A glutamate stands out in this binding site, a charged side chain set among methionines, leucines and an isoleucine on one helix. The target is a terminase gpP N-terminus-related DNA-binding protein from Bacteroidaceae, possibly a single domain of it, and the binder is a helical miniprotein of 66 residues. Nothing here is measured: every structure and every effect on binding is a computed prediction.

Target sequence: MADLKSEQKKMLARELYMIGNNTFEEIAQKVGAQRQTISRWAKAGKWDALKTGMSITREQSLKNMYQQLDEMNSAILARDPGKRHPDTKEADVMAKLATAIKKLENDVGISDIISVGMRFGEFLRRIDLDKAKEYVKLWDVFLKEQIK

Starting binder: SEIEEVIEEIEKLISEIINSDKDDKIDKLKLVKSVYIREAVYFKGSKDFLKNLKIIAEILEELKKS

A model of the two together, with the target as the first chain:
Amino acid sequence: MADLKSEQKKMLARELYMIGNNTFEEIAQKVGAQRQTISRWAKAGKWDALKTGMSITREQSLKNMYQQLDEMNSAILARDPGKRHPDTKEADVMAKLATAIKKLENDVGISDIISVGMRFGEFLRRIDLDKAKEYVKLWDVFLKEQIK
Amino acid sequence: SEIEEVIEEIEKLISEIINSDKDDKIDKLKLVKSVYIREAVYFKGSKDFLKNLKIIAEILEELKKS
């Protein structure tokens, strides 16, 4: 880690920031840089906004999709009796929205999956290194399935 | 494509490091895999995607050597 180029260290430092629970001093020690360098990189790369945007984008997308479904349903119900059902185009849009909502609600978020997996791996390393080694191999398989 | 070639290189390097079974590389490899996954999920299609994949491959090469 300490022998890496500045650009390589920056990429690793950003990931340590995104995972959470790391101070700039801790990140600096882990990548072999100074705290002030980590702070400068975080400011220049807008890491706080990036981290926040990943969380807010998911929640805002869910809110927007639910609002779209509600508006479509309200418009349909405002029609004359006997016509209070979606047409073919509306049914297709509603099905696509429902699929997108289901996918997004079931998605824990790759950022959260990474953070939990790394924390659990650190716990295992403290308890039993052999089990931690087996965990890493299985975790790699699981994560590859999440990228697809 | 060039992106697919770099992805194949990254996955080959990850496999080689795992197969070496070096204890001191476990946490470092986890971090690099975390970077790779975040890049693939959130930044696929960005103009810097290929450049960033190449940086990931370089980090893995250094980890393999150490």

The glutamate is target E15. The binder's second helix runs past it and supplies most of the interface, while the third helix lies against target E7, Q8, M11 and L12. All edits are to the binder. Each mutant is built on and compared with the baseline, the best design so far, which is initially the starting binder.

## Mutant 1: I18V + I26V

I18V + I26V is predicted to leave binding about the same. On the binder's first helix, V18 rests against target K137 as the isoleucine does. On the second, position 26 trades target K133 for V136. Both sites seem to tolerate a smaller branched side chain, but the baseline stays.

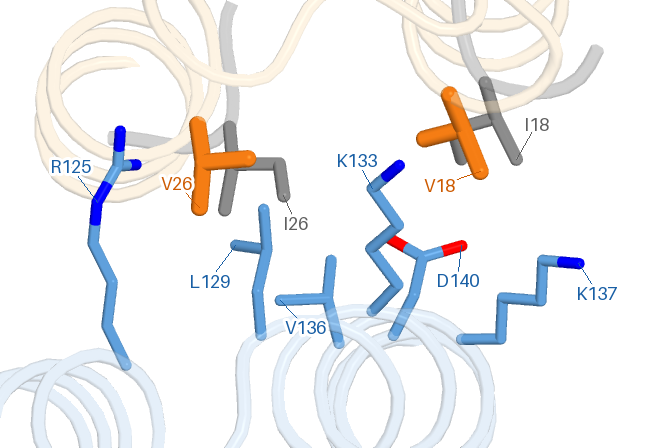
I18V and I26V near target K133, V136 and K137, with old side chains gray, new ones orange and target residues blue. Each close-up shows one of several predicted models, with close polar atoms joined by dashes; the text counts only contacts that most of the models share.

## Mutant 2: D23M + I56V

D23M + I56V is expected to be a much weaker binder, with no reliable bound structure. In the baseline, D23 on the second helix forms a salt bridge with target K133, and I56 on the third touches target M11. Methionine removes the charge and valine shortens the reach; either could be responsible.

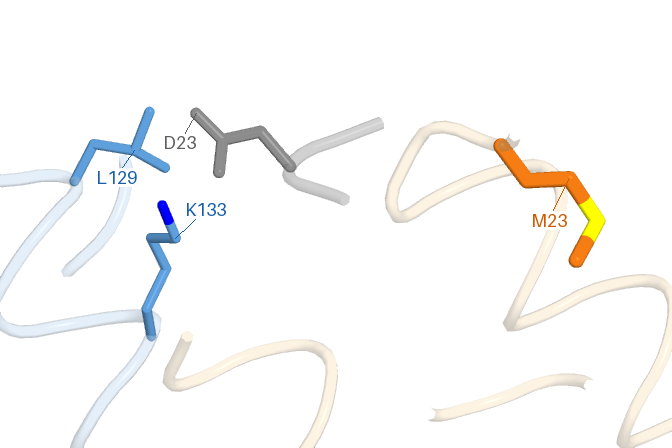
D23M beside target L129 and K133, with the mutant laid onto the baseline pose.

## Mutant 3: K30R + K33M

Predicted binding is severely impaired by K30R + K33M, and the binder has no dependable placement. Both lysines belong to the second helix, where K30 lies against target M118 and V136 and K33 pairs with target D140. Arginine may be awkward among those nonpolar neighbours, and methionine offers the aspartate no polar partner.

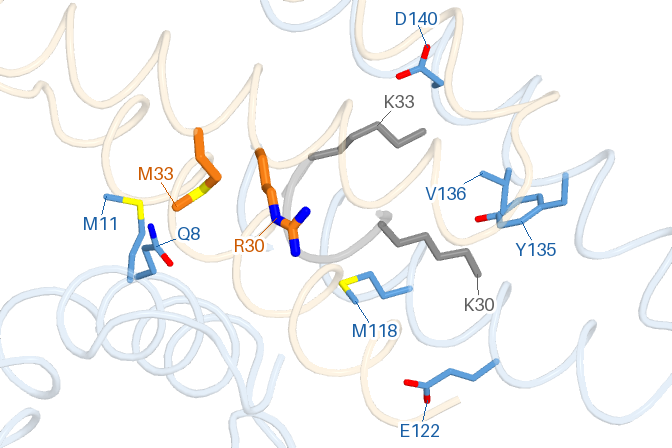
K30R and K33M near target M118, V136 and D140, with the mutant laid onto the baseline pose.

## Mutant 4: Y36Q + F43L

Y36Q + F43L is expected to be a weaker binder. Position 36 has no lasting target contact as either residue. F43, in the loop after the second helix, covers target L50 and M54, and leucine lets go of both. Binder I37 gains target I110, while binder I56 loses target M11. The missing ring at 43 is the likelier cause, though it is not tested alone.

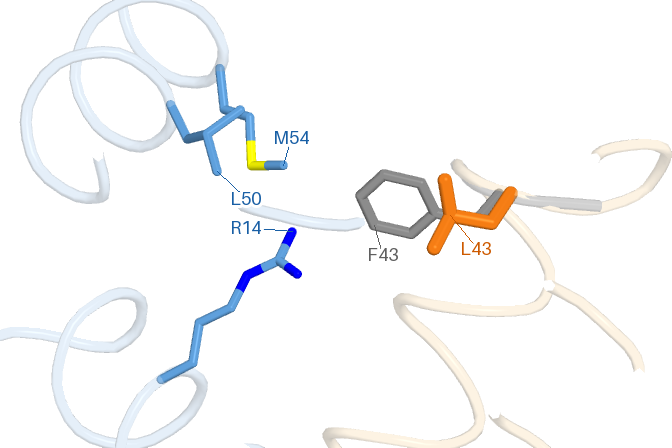
F43L with target R14, L50 and M54.

## Mutant 5: A40V + I56K

With A40V + I56K, the prediction is a far weaker binder that settles into no clear pose. A40, late in the second helix, touches target I147, and the branched valine is less favourable in a helix. Lysine at 56 brings a charge to a nonpolar contact with target M11. Either change could disturb the fit.

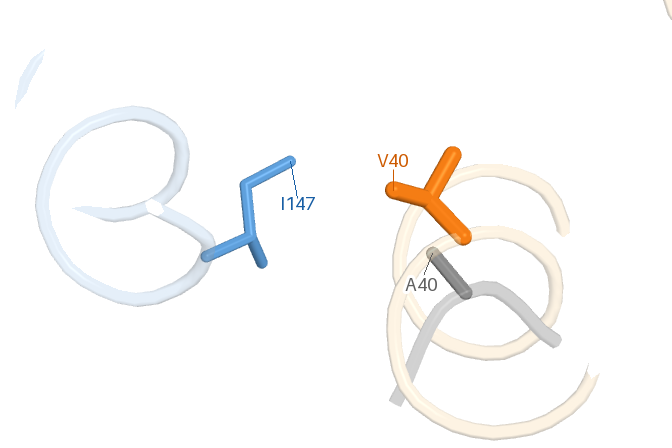
A40V beside target I147.

## Mutant 6: S34I + Y42W

S34I + Y42W is predicted to impair binding. In the middle of the second helix, S34 donates a hydrogen bond to target E15; isoleucine gives this up but reaches target I19, I114 and M118. At the helix end, W42 keeps the tyrosine's contact with target M54 and adds I110 and S111. Binder R38 loses target M18. The extra nonpolar contact may not repay the cost of covering a carboxylate while removing one of its partners.

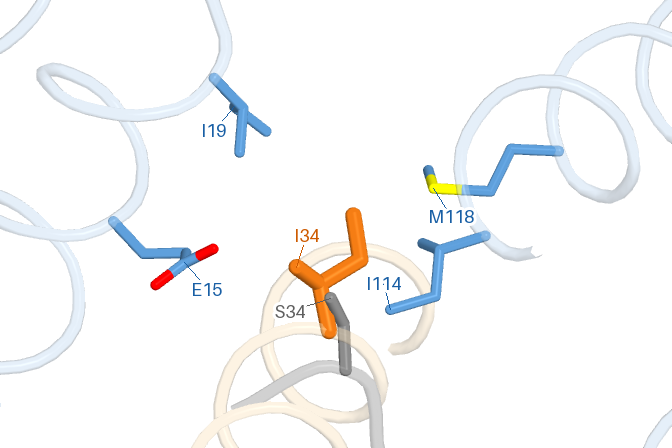
S34I among target E15, I19, I114 and M118.

## Mutant 7: L31M + E58D

L31M + E58D is predicted to impair binding greatly, leaving the complex unresolved. Baseline L31, on the second helix, nestles against target L12, E15 and L16, while E58, on the third, hydrogen-bonds to target Q8. Both edits preserve the general chemistry, so shape or reach may be at fault.

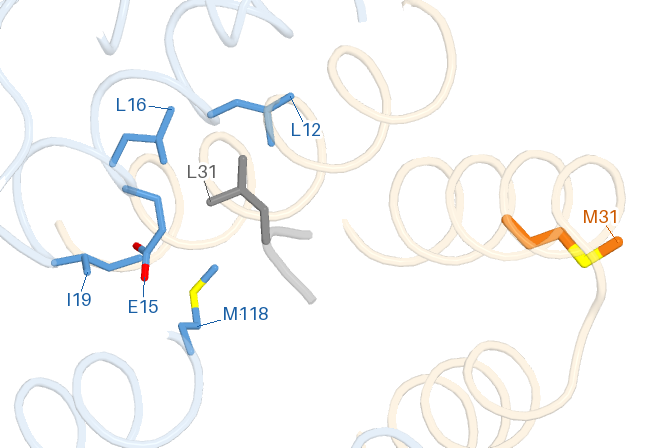
L31M near target L12, E15 and L16, with the mutant laid onto the baseline pose.

## Mutant 8: L31Y + Y36R

A much weaker binder is expected from L31Y + Y36R, which yields no trustworthy pose. Tyrosine puts a large ring and a hydroxyl where leucine meets target L12 and L16. Y36 has no stable target contact to lose. Together with L31M, this suggests a space fitted to leucine, although both replacements come with a second edit.

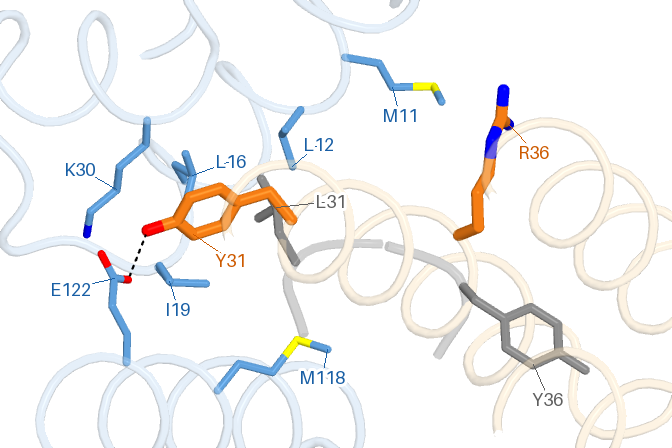
L31Y and Y36R with nearby target residues, including M11, L12, L16 and M118.

## Mutant 9: E39I + F43L

E39I + F43L is expected to be a far weaker binder, and its position on the target is uncertain. Isoleucine cannot make the salt bridge that E39, on the second helix, forms with target R14. F43L again removes the ring from target L50 and M54. The drop exceeds that of Y36Q + F43L, hinting that E39I adds a cost of its own.

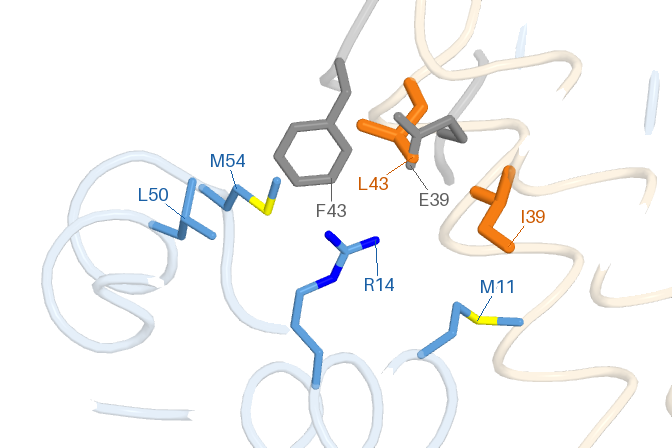
E39I and F43L near target R14, L50 and M54.

## Mutant 10: V32A + R38Y

V32A + R38Y sharply impairs predicted binding, and no convincing complex emerges. Both positions are on the second helix. V32 only grazes target L12, whereas R38 forms a salt bridge with target E15, hydrogen-bonds to S111 and lies along M18 and M54. Tyrosine cannot supply that combination of length and positive charge, making R38Y the more probable cause.

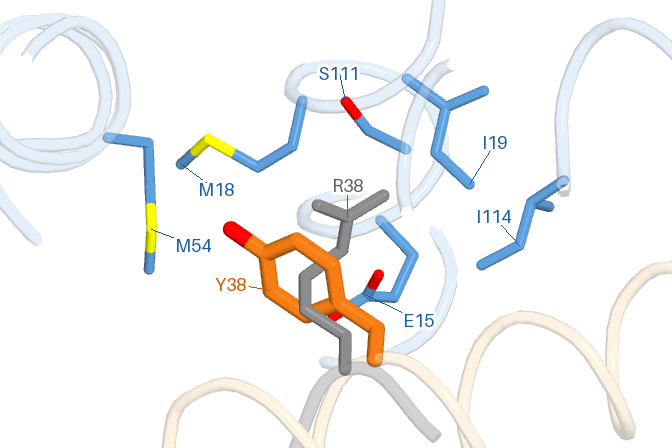
R38Y among target E15, M18, M54 and S111.

## Mutant 11: D27W + S34N

No real change in binding is predicted for D27W + S34N, so the baseline stands. Early in the second helix, W27 lies against target R125 in place of the aspartate's salt bridge. N34 touches target E15 and I114 without the serine's hydrogen bond. Binder R38 shifts its packing from target E15 to I114, and binder I18 leaves target K137. Neither lost polar interaction appears indispensable; position 34 may simply need to stay polar beside the glutamate.

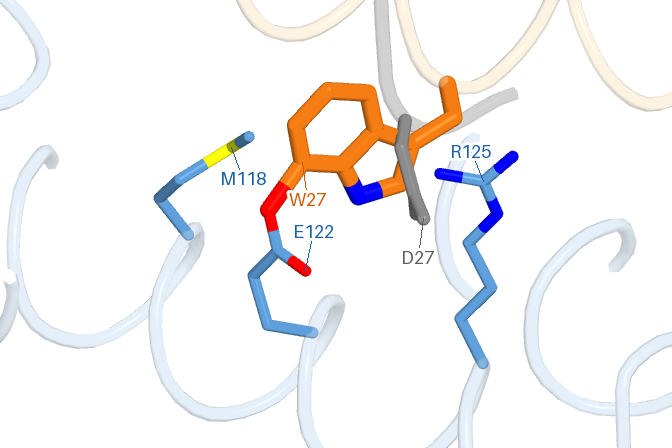
D27W near target M118, E122 and R125.

## Mutant 12: V32F + I55E

V32F + I55E is predicted to impair binding severely, with no credible docking. On the third helix, I55 rests on target E7, Q8 and M11. Glutamate there gives up nonpolar surface and may be repelled by E7. Phenylalanine could also crowd position 32, where valine just brushes target L12.

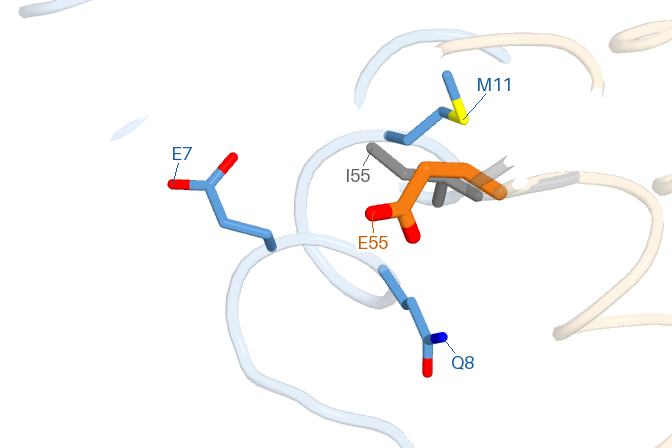
I55E beside target E7, Q8 and M11.

## Mutant 13: K33N + A40M

K33N + A40M is expected to be a stronger binder and becomes the baseline. N33 replaces the lysine's salt bridge to target D140 with a hydrogen bond, and M40 offers a longer, flexible side chain to target I147, which the alanine also touches. Binder I18 gains target D140, binder I26 gains target A132, and binder K30 hydrogen-bonds to the backbone of target G121. These additions suggest that the binder seats more snugly, but the benefit cannot be assigned to either edit.

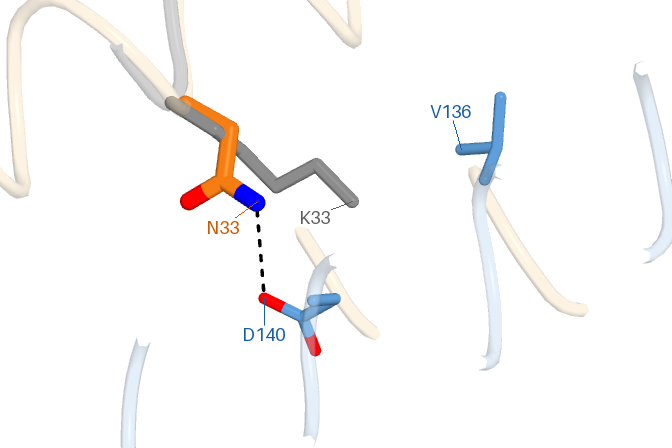
K33N with target V136 and D140.

## Mutant 14: Y36F + E39R

Against the new baseline, Y36F + E39R is expected to be a much weaker binder, lacking a well-defined pose. Y36F removes a hydroxyl from a residue with no persistent target contact. E39R reverses the charge facing target R14, plausibly turning attraction into repulsion.

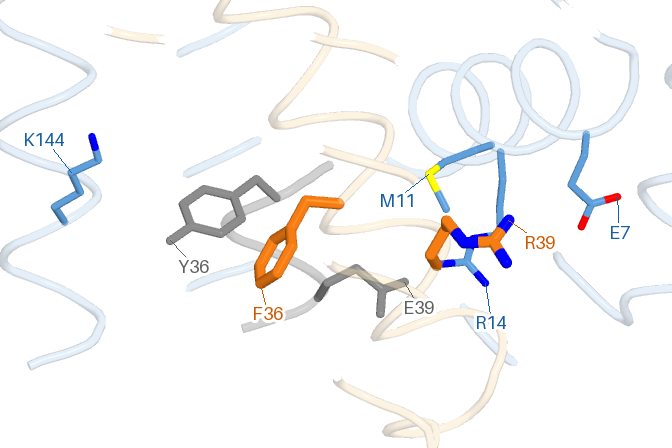
Y36F and E39R near target M11 and R14, with the mutant laid onto the baseline pose.

## Mutant 15: K28I + K30M

K28I + K30M is predicted to improve binding, and both edits are carried forward. On the second helix, I28 touches target M1 as the lysine does. M30 gives up the hydrogen bond to target G121 but packs against it, keeps M118 and V136, and reaches Y135 and W139. An uncharged, flexible chain suits this hydrophobic pocket and probably explains the gain, though I28 may contribute.

In the loop before that helix, binder D21 gains a salt bridge with target K137. Binder E39 loses its bridge to target R14, so that pairing is apparently dispensable.

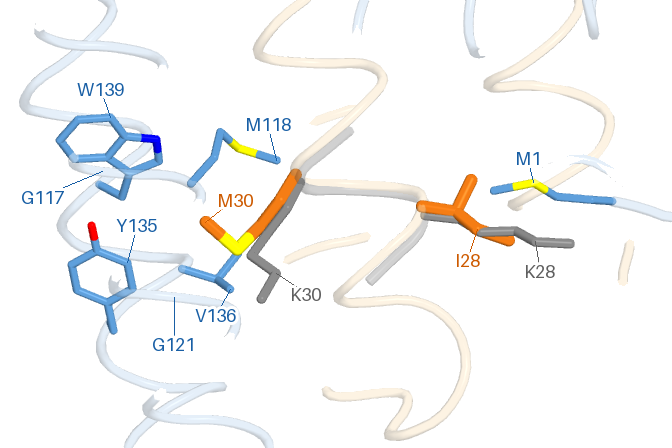
K28I and K30M with target M1, M118, G121, Y135, V136 and W139.

## Mutant 16: D27T + E62D

Predicted binding hardly moves with D27T + E62D, and the edits are not kept. T27 hydrogen-bonds to target R125 instead of forming a salt bridge. Late in the third helix, the shorter D62 leaves target L4 and scarcely reaches Q8. Binder D23 gains packing on target K133, while binder D21 loses its bridge to target K137 and binder M30 loses target W139. The interface seems able to absorb these rearrangements.

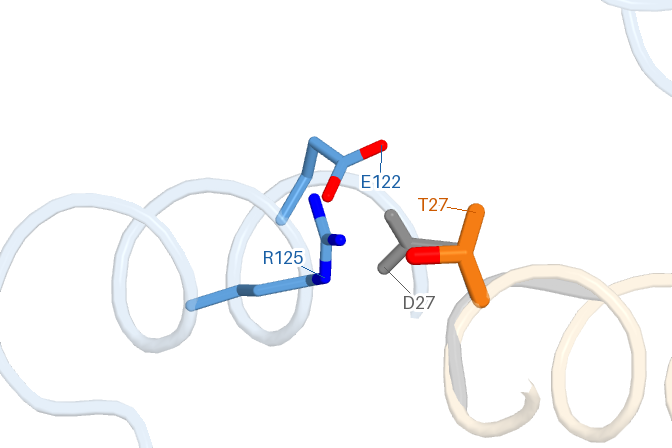
D27T near target E122 and R125.

## Mutant 17: S34L + I59V

S34L + I59V is expected to be a far weaker binder, with no reliable arrangement on the target. Leucine, like isoleucine earlier, puts nonpolar bulk where S34 hydrogen-bonds to target E15. Valine trims I59, which rests on target Q8 and L12 from the third helix. The result fits a preference for a small polar residue at 34, although I59V may share the blame.

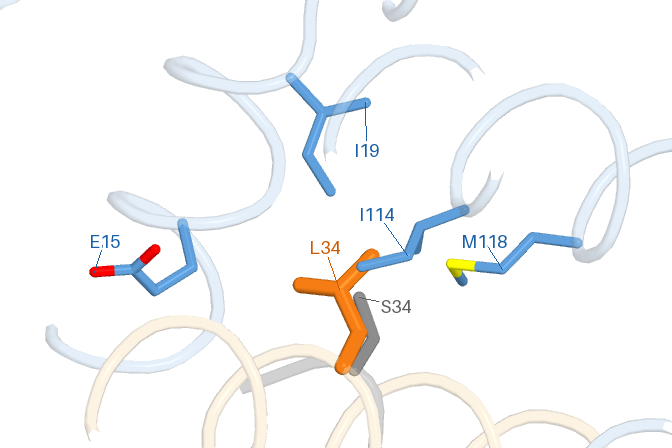
S34L among target E15, I19, I114 and M118.

## Mutant 18: D21E + E58K

D21E + E58K is predicted to leave binding essentially unchanged, and the baseline remains. E21 keeps the salt bridge to target K137, packs against it and adds a backbone hydrogen bond with target K133. K58 loses the hydrogen bond to target Q8, and binder E62 slips off target L4. Since the Q8 bond can go without a net penalty, its loss seems unlikely to account for the result with L31M + E58D.

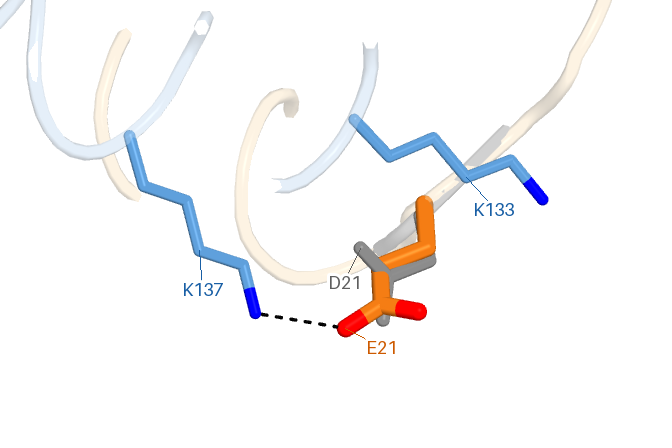
D21E with target K133 and K137.

## What the target favors

The best design is mutant 15, which carries K28I + K30M + K33N + A40M. It is expected to be a much stronger binder than the start, and its interface is modelled with confidence.

Final binder: SEIEEVIEEIEKLISEIINSDKDDKIDILMLVNSVYIREMVYFKGSKDFLKNLKIIAEILEELKKS

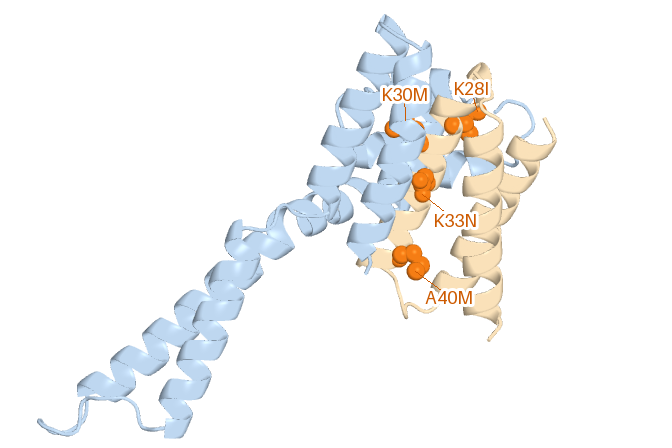
The final complex, with the target pale blue, the binder pale orange and the side chains that differ from the start as orange spheres.

Because every mutant has paired edits, preferences at single positions are inferences. The predictions favor a second helix that meets target E15 with arginine at binder position 38 and a small polar residue at 34. Around this centre they favor well-fitted nonpolar side chains: methionine at 30 in the pocket of target M118, Y135, V136 and W139, leucine at 31 against target L12 and L16, and phenylalanine at 43 over target L50 and M54. The best design also pairs N33 with target D140, M40 with target I147 and I28 with target M1. Its third helix keeps isoleucines at 55, 56 and 59 along target Q8, M11 and L12.

Binder positions 18, 21, 26, 27 and 62 tolerate the replacements tried, and 58 accepts lysine. The predictions argue against nonpolar bulk at 34, tyrosine at 31 or 38, charge at 55 or 56, and a smaller residue at 43. They also discourage removing the acid at 23, which pairs with target K133, and placing arginine or isoleucine at 39, opposite target R14.